Side-chain changes in an antibody Fv against a response regulator receiver protein

The target is a response regulator receiver protein from Pseudomonadota: MMSKQVLYVEDNEDNVYMLSRRLKRKGWEVDVAFTGEDGVKMASDKAYDLILMDLSLPGIDGWQATQILRDKGVATPIIALSAHAMQEHIDQAISAGANDFDSKPVDFTRLLEKMSKLGE

The starting Fv, numbered sequentially along each chain, is: VH: EVQLVQSGAEVKKPGASVKVSCKASGYYFDFYSIHWVRQAPGQGLEWIGGINLLPNEIYYRRKFQGRVTMTADTSTSTVYMELSSLRSEDTAVYYCARARRTSISLAAALGYWGQGTLVTVSS VL: DVQVTQSPSSLSASVGDRVTITCRSSQSLFDLLGFNKLSWYLHKPGKAPQLLIYDASKRESGVPDRFSGSGSGTDFTLTISSLQPEDFATYYCLQYYELPLTFGQGTKVEIK

Here is the predicted structure of the unmutated complex.
Amino acid sequence: MMSKQVLYVEDNEDNVYMLSRRLKRKGWEVDVAFTGEDGVKMASDKAYDLILMDLSLPGIDGWQATQILRDKGVATPIIALSAHAMQEHIDQAISAGANDFDSKPVDFTRLLEKMSKLGE
Amino acid sequence: EVQLVQSGAEVKKPGASVKVSCKASGYYFDFYSIHWVRQAPGQGLEWIGGINLLPNEIYYRRKFQGRVTMTADTSTSTVYMELSSLRSEDTAVYYCARARRTSISLAAALGYWGQGTLVTVSS
Amino acid sequence: DVQVTQSPSSLSASVGDRVTITCRSSQSLFDLLGFNKLSWYLHKPGKAPQLLIYDASKRESGVPDRFSGSGSGTDFTLTISSLQPEDFATYYCLQYYELPLTFGQGTKVEIK
């Protein structure tokens, strides 16, 4: 039986530890990339049901990583995550190819609802 | 503080096996790969292989394929390397090393090193 | 497998000397994202190896600024601008562009 598979792209190790554990308890299989470069590689090499893309990443940032994935033809749903929830940042994420946006610090209930909806 | 503490020196006879431990502390154990590197007397450094837990991946250099096994125990934050069918040329100091940064791949610079474990294989 | 070859195999130098060591790779280590996957290590007998330089030119935290790395693609250089007594050691390059990871043969820096 295949569980829903999410790629979580986030450089902060504490955020990864906490959110990954919570998502696993809710039945998600979670793969992690700690840089935009690694996120692009993983999402290109494996079909995920969903990507959680932190926008503030070292090296290439989350906007750039999202754009690269779309340029490569990766259609996987992407939820962009950012501490900066101004409309300009939301618009930029959508323009780069994200399907939804959520703010940090993460409201787990809200995020999980968005994930369930997009991962259908 | 990142630390890697290895088990003590071993003396073995040809044909035996050795299992060296590497206990990690000071970081999220699952997030970084651990690699094994050895140096025989008078020789340079030689990469043996590595183990990554996120994603689960193990890679052994072809020379050691079939004789080396790497395992990890997340409950004790310890990696093990077992080398079987020992020969005199396996006499070396064996180091564990942690990747410098988190990565999805074992292809990484080696940022932190254990103190080394001398394994001597003699008749 | 990617091979890396160091030169020279050994050299004799005095405190204060400028020392250069080269590492040549059998294929380019420059990835599509702009990183050269080569690192440099210092190793003394009885001690663990120490990372000096990563991504060809980036100095690891705590490493003195007399150590620098340069180069791209297949040709890389480690430079010690003014050799200190503690720098007499064997130096290794390591490519991490692809598996298996491969070290150069080493360059022993000896006191003249």

All structures and effects on binding described here are computed by a model, not measured.

Problem 1. Heavy T102, in CDR-H3, rests against target F34. Suppose we introduce heavy T102M. What happens to predicted binding?

Solution. It decreases, so threonine stays. The model cannot place this variant with confidence. Methionine's long, flexible side chain may fit poorly beside target F34.

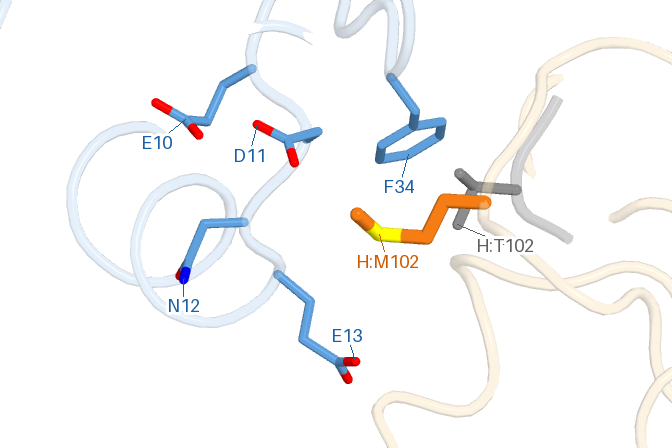
Heavy T102M near target E13 and F34, with the old side chain gray, the new one orange and target residues blue. Only one of the repeated predictions is pictured each time, with dashes for its possible hydrogen bonds; the description keeps to bonds found in a majority of the models.

Problem 2. Heavy Y28, in CDR-H1, lies against target E13, D14 and Y17 and hydrogen-bonds to D14. What is heavy Y28I likely to do to binding?

Solution. Likely diminish it, and the change is dropped. No reliable pose emerges, but isoleucine lacks both the broad ring and the hydroxyl that probably suit this helical patch.

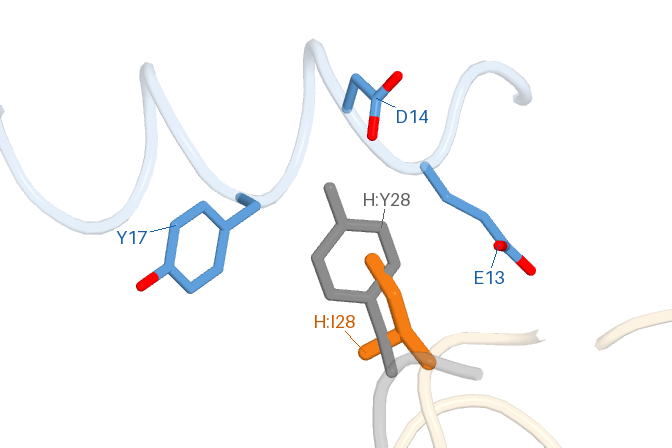
Heavy Y28I beside target E13, D14 and Y17.

Problem 3. Light F35, in CDR-L1, contacts target E37. Would the light F35K variant be predicted to bind less well than the best design so far?

Solution. No, it is predicted to bind better, and the change is carried forward. The lysine makes no lasting contact with the target, so contacts do not explain the gain. A positive charge near acidic target E37 may help from a distance.

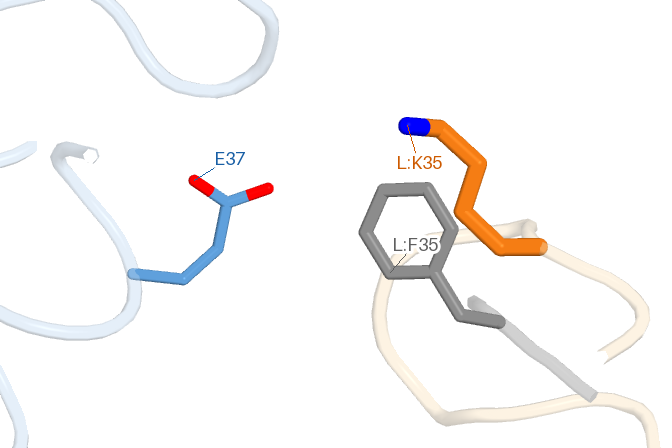
Light F35K beside target E37.

Problem 4. Heavy Y28 has its ring against target E13, D14 and Y17, with a hydrogen bond to D14. What would you expect heavy Y28R to do to binding, if anything?

Solution. Predicted binding weakens greatly, and tyrosine stays. Arginine might seem a match for two acidic residues, yet the model finds no convincing pose. Together with the isoleucine trial, this suggests that neither positive charge nor hydrophobicity alone replaces tyrosine.

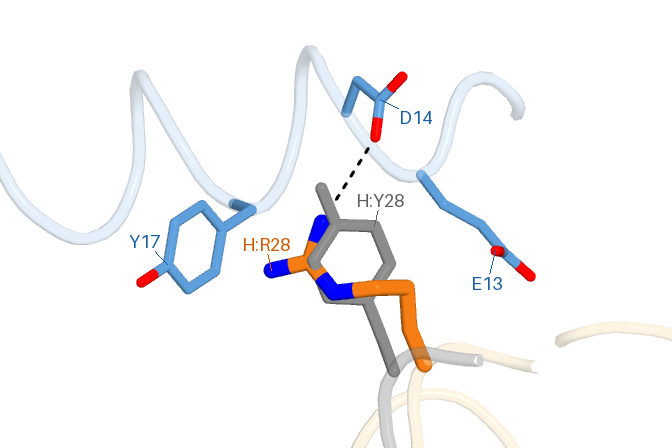
Heavy Y28R beside target E13, D14 and Y17.

Problem 5. Heavy S103, in CDR-H3, grazes target D38. Relative to the best design so far, would heavy S103K be expected to raise or lower binding?

Solution. Lower it sharply, by the prediction, so serine remains. The pose is too uncertain to read. A long side chain may be awkward here despite its complementary charge.

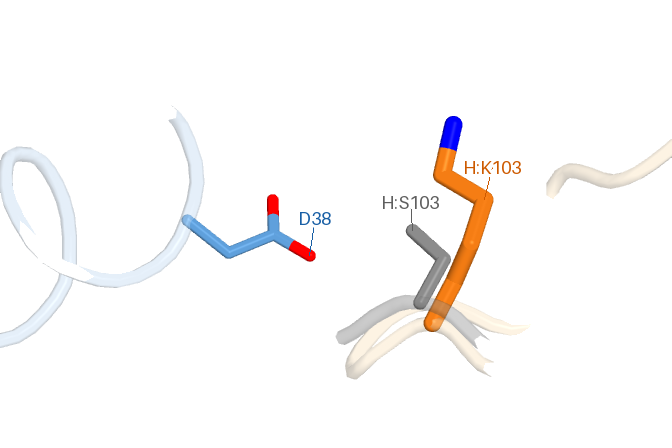
Heavy S103K beside target D38.

Problem 6. Heavy L54, in CDR-H2, touches target V32 and F34. Heavy I104, in CDR-H3, touches target D38, K41 and M42, while light L33, in CDR-L1, meets target E37. If we introduce heavy L54I/I104L with light L33H, what happens to predicted binding?

Solution. It falls steeply, and all three changes are discarded. There is no dependable pose, and no single change can be blamed. Even exchanging leucine and isoleucine moves a branch point, which could spoil a close fit.

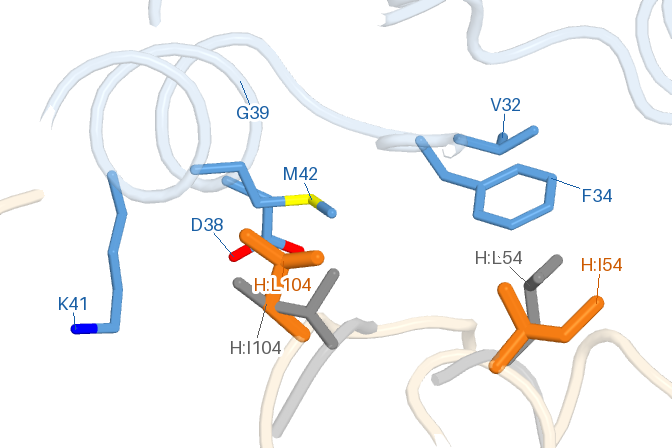
Heavy L54I/I104L, laid onto the earlier design's pose, near target V32, F34, D38, K41 and M42.

Problem 7. In CDR-L1, light L32 has no stable target contact, and light L33 leans on target E37. What is light L32E/L33F likely to do to binding?

Solution. Likely enhance it, and both changes join the best design so far. Light E32 just reaches target K72, while light F33 contacts target I60 as well as E37. The ring may cover more hydrophobic surface and the glutamate may add charge attraction, but this trial cannot separate them.

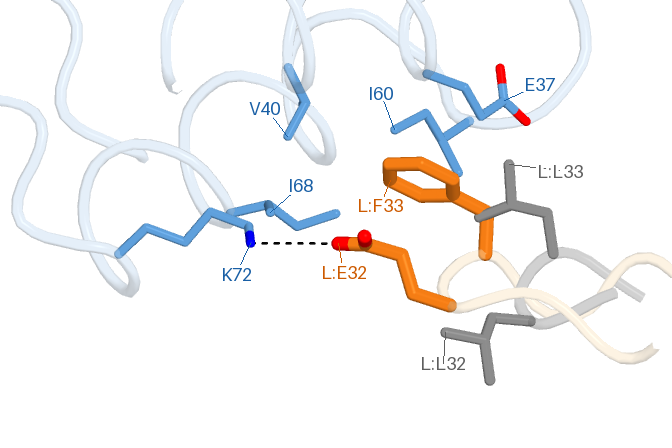
Light L32E/L33F near target E37, V40, I60, I68 and K72.

Problem 8. Heavy T102 sits against target F34. Would the heavy T102P variant be predicted to bind less well than the best design so far?

Solution. No, predicted binding improves, and proline is kept. It touches the same target F34, so no new partner explains the gain. Unlike methionine, proline is compact and restricts the backbone, which may hold CDR-H3 in a suitable shape.

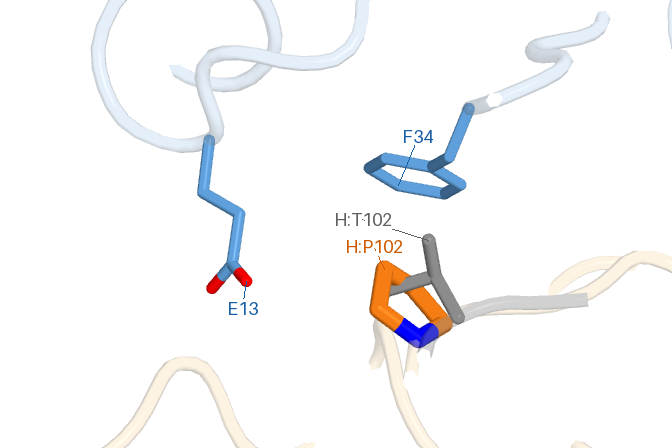
Heavy T102P near target E13 and F34.

Problem 9. Heavy Y32, in CDR-H1, touches and hydrogen-bonds to target E13. Heavy G111, in CDR-H3, has no persistent target contact, and light K35 now brushes target E37. What would you expect heavy Y32R/G111A with light K35F to do to binding?

Solution. The model predicts much weaker binding, so none is kept. Heavy R32 forms a salt bridge with target E13, heavy A111 finds no steady partner, and light F35 meets target E37 and G59. Meanwhile, heavy F31 loses contact with target Y17. A disturbed CDR-H1 may outweigh the new contacts, though the responsible change is not isolated.

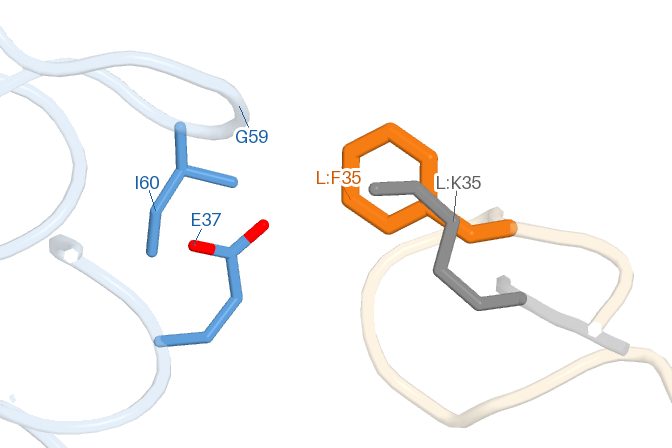
Light K35F near target E37, G59 and I60.

Problem 10. Heavy Y32 offers target E13 both packing and a hydrogen bond. Relative to the best design so far, would heavy Y32V be expected to raise or lower binding?

Solution. Lower it, most likely, and tyrosine is retained. Valine has no sustained contact with the target, probably because it is too short and its side chain cannot hydrogen-bond.

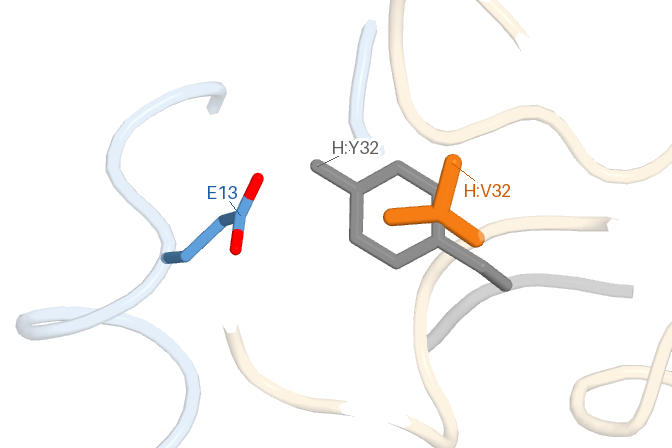
Heavy Y32V beside target E13.

Problem 11. Heavy F31, in CDR-H1, nestles among target E13, V16, Y17 and F34. Heavy R101, in CDR-H3, skims target T35 and P58. Suppose we make heavy F31E/R101G. What happens to predicted binding?

Solution. It decreases greatly, and the pair is set aside. No trustworthy pose results. Glutamate would put negative charge in a largely hydrophobic patch beside target E13, and glycine could loosen CDR-H3. Either or both may be responsible.

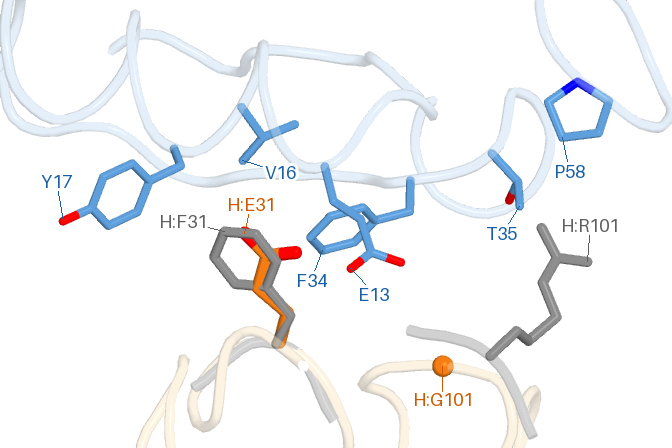
Heavy F31E/R101G, laid onto the earlier design's pose, near target E13, V16, Y17, F34, T35 and P58.

Problem 12. Heavy F31 contacts target E13, V16, Y17 and F34. Heavy S103 lightly touches target D38, and heavy I104 rests on target D38 and M42. What is heavy F31W/S103R/I104N likely to do to binding?

Solution. Likely diminish it, so the best design so far stands. Heavy W31 keeps the same partners, and heavy R103 packs against target D38 and forms a salt bridge with it. Heavy N104 retains the packing and makes hydrogen bonds involving backbone atoms with target V32 and D38. Elsewhere, light F33 gains target I68, but heavy Y28 loses its packing on target D14. That loss, or the cost of burying polar asparagine, may offset the added bonds, though the three changes cannot be judged separately.

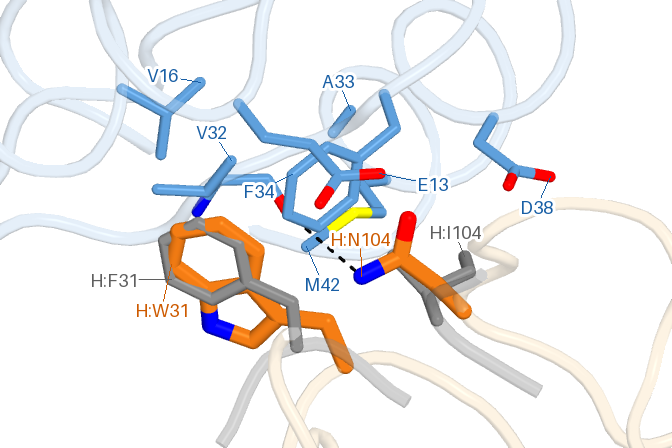
Heavy F31W/I104N near target E13, V16, V32, F34, D38 and M42.

Problem 13. The ring of heavy F31 meets target E13, V16, Y17 and F34. Would the heavy F31M variant be predicted to bind less well than the best design so far?

Solution. Yes, predicted binding is far weaker, and phenylalanine stays. Methionine touches the same residues, so the contacts leave the loss unexplained. A rigid, flat ring may fit against target Y17 and F34 better than a flexible chain.

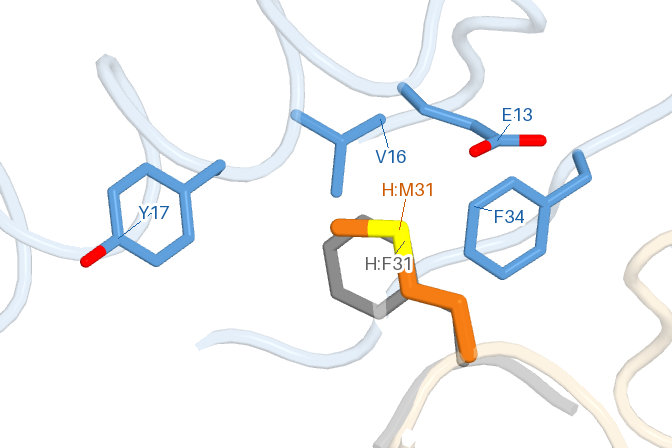
Heavy F31M among target E13, V16, Y17 and F34.

Problem 14. Light F33 now lies against target E37, V40 and I60. What would you expect light F33Q to do to binding, if anything?

Solution. Expect it to weaken binding greatly, so the change is dropped. The model cannot settle on a pose. Polar glutamine is probably a poor partner for hydrophobic target V40 and I60.

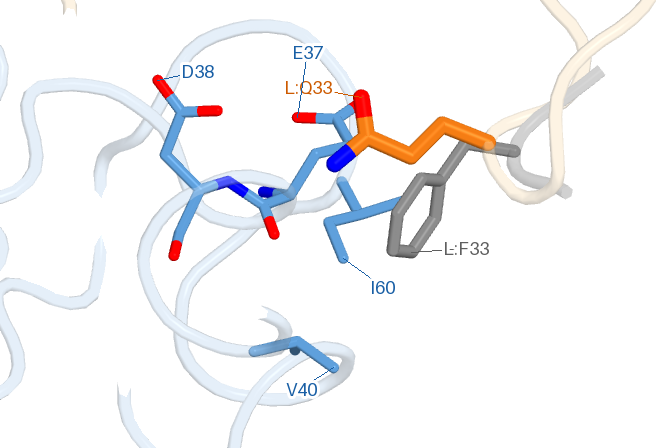
Light F33Q, laid onto the earlier design's pose, near target E37, D38, V40 and I60.

Problem 15. Heavy S103 and light K35 make glancing contact with target D38 and E37, respectively. Light F30, in CDR-L1, has no regular target partner. Would heavy S103T with light F30L/K35F be expected to raise or lower binding relative to the best design so far?

Solution. Raise it, most likely, and all three are kept. Heavy T103 still only grazes target D38, and light L30 has no steady contact. Light F35 covers target E37, G59 and I60, while light F33 gains target I68. The neighboring rings may work together, but light F35 cannot take the credit alone, since lysine outranks it in the only isolated comparison.

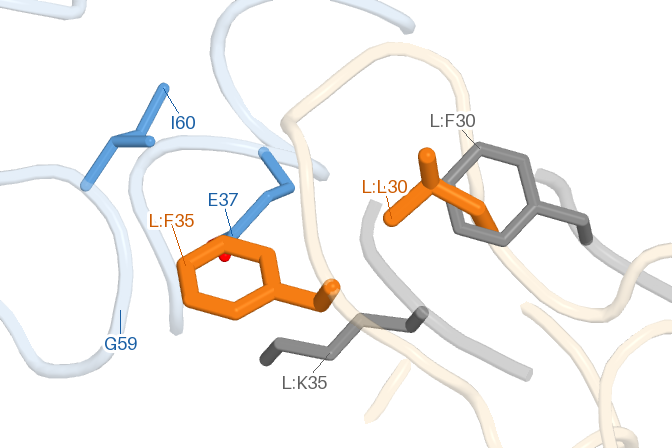
Light F30L/K35F with target E37, G59 and I60.

The best design overall carries heavy T102P/S103T and light F30L/L32E/L33F. It has a confidently modelled interface and is predicted to bind far better than the start: VH: EVQLVQSGAEVKKPGASVKVSCKASGYYFDFYSIHWVRQAPGQGLEWIGGINLLPNEIYYRRKFQGRVTMTADTSTSTVYMELSSLRSEDTAVYYCARARRPTISLAAALGYWGQGTLVTVSS VL: DVQVTQSPSSLSASVGDRVTITCRSSQSLLDEFGFNKLSWYLHKPGKAPQLLIYDASKRESGVPDRFSGSGSGTDFTLTISSLQPEDFATYYCLQYYELPLTFGQGTKVEIK

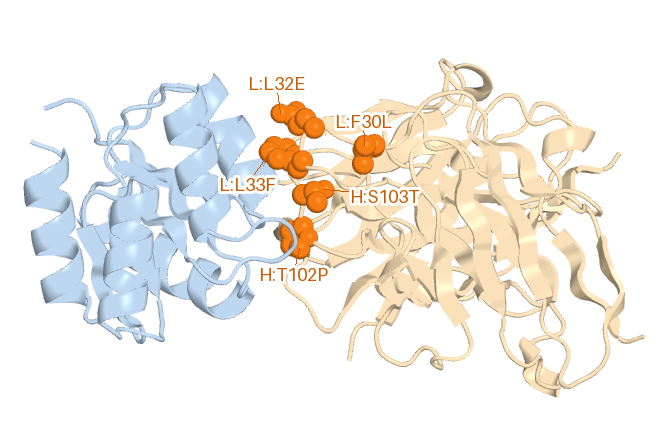
The final complex, with the target pale blue, the binder pale orange and side chains that differ from the start as orange spheres.

Against this target, the predictions favor aromatic side chains in CDR-H1: heavy Y28 and Y32 to hydrogen-bond with target D14 and E13, respectively, and heavy F31 against target V16 and F34. In CDR-H3, they favor compact heavy P102 on target F34 and a small residue at heavy 103, with heavy R101 resting on target T35 and hydrophobic heavy I104 against target D38, K41 and M42. Light 33 is best served by a hydrophobic ring facing target V40, I60 and I68, while light 35 accepts lysine or phenylalanine depending on context.

The predictions disfavor replacing the rings at heavy 28, 31 and 32 or light 33 with aliphatic or polar side chains, and placing long ones at heavy 102 or 103. They also caution against chasing the target's acidic residues with positive charge, since variants that gain a salt bridge can still rank lower.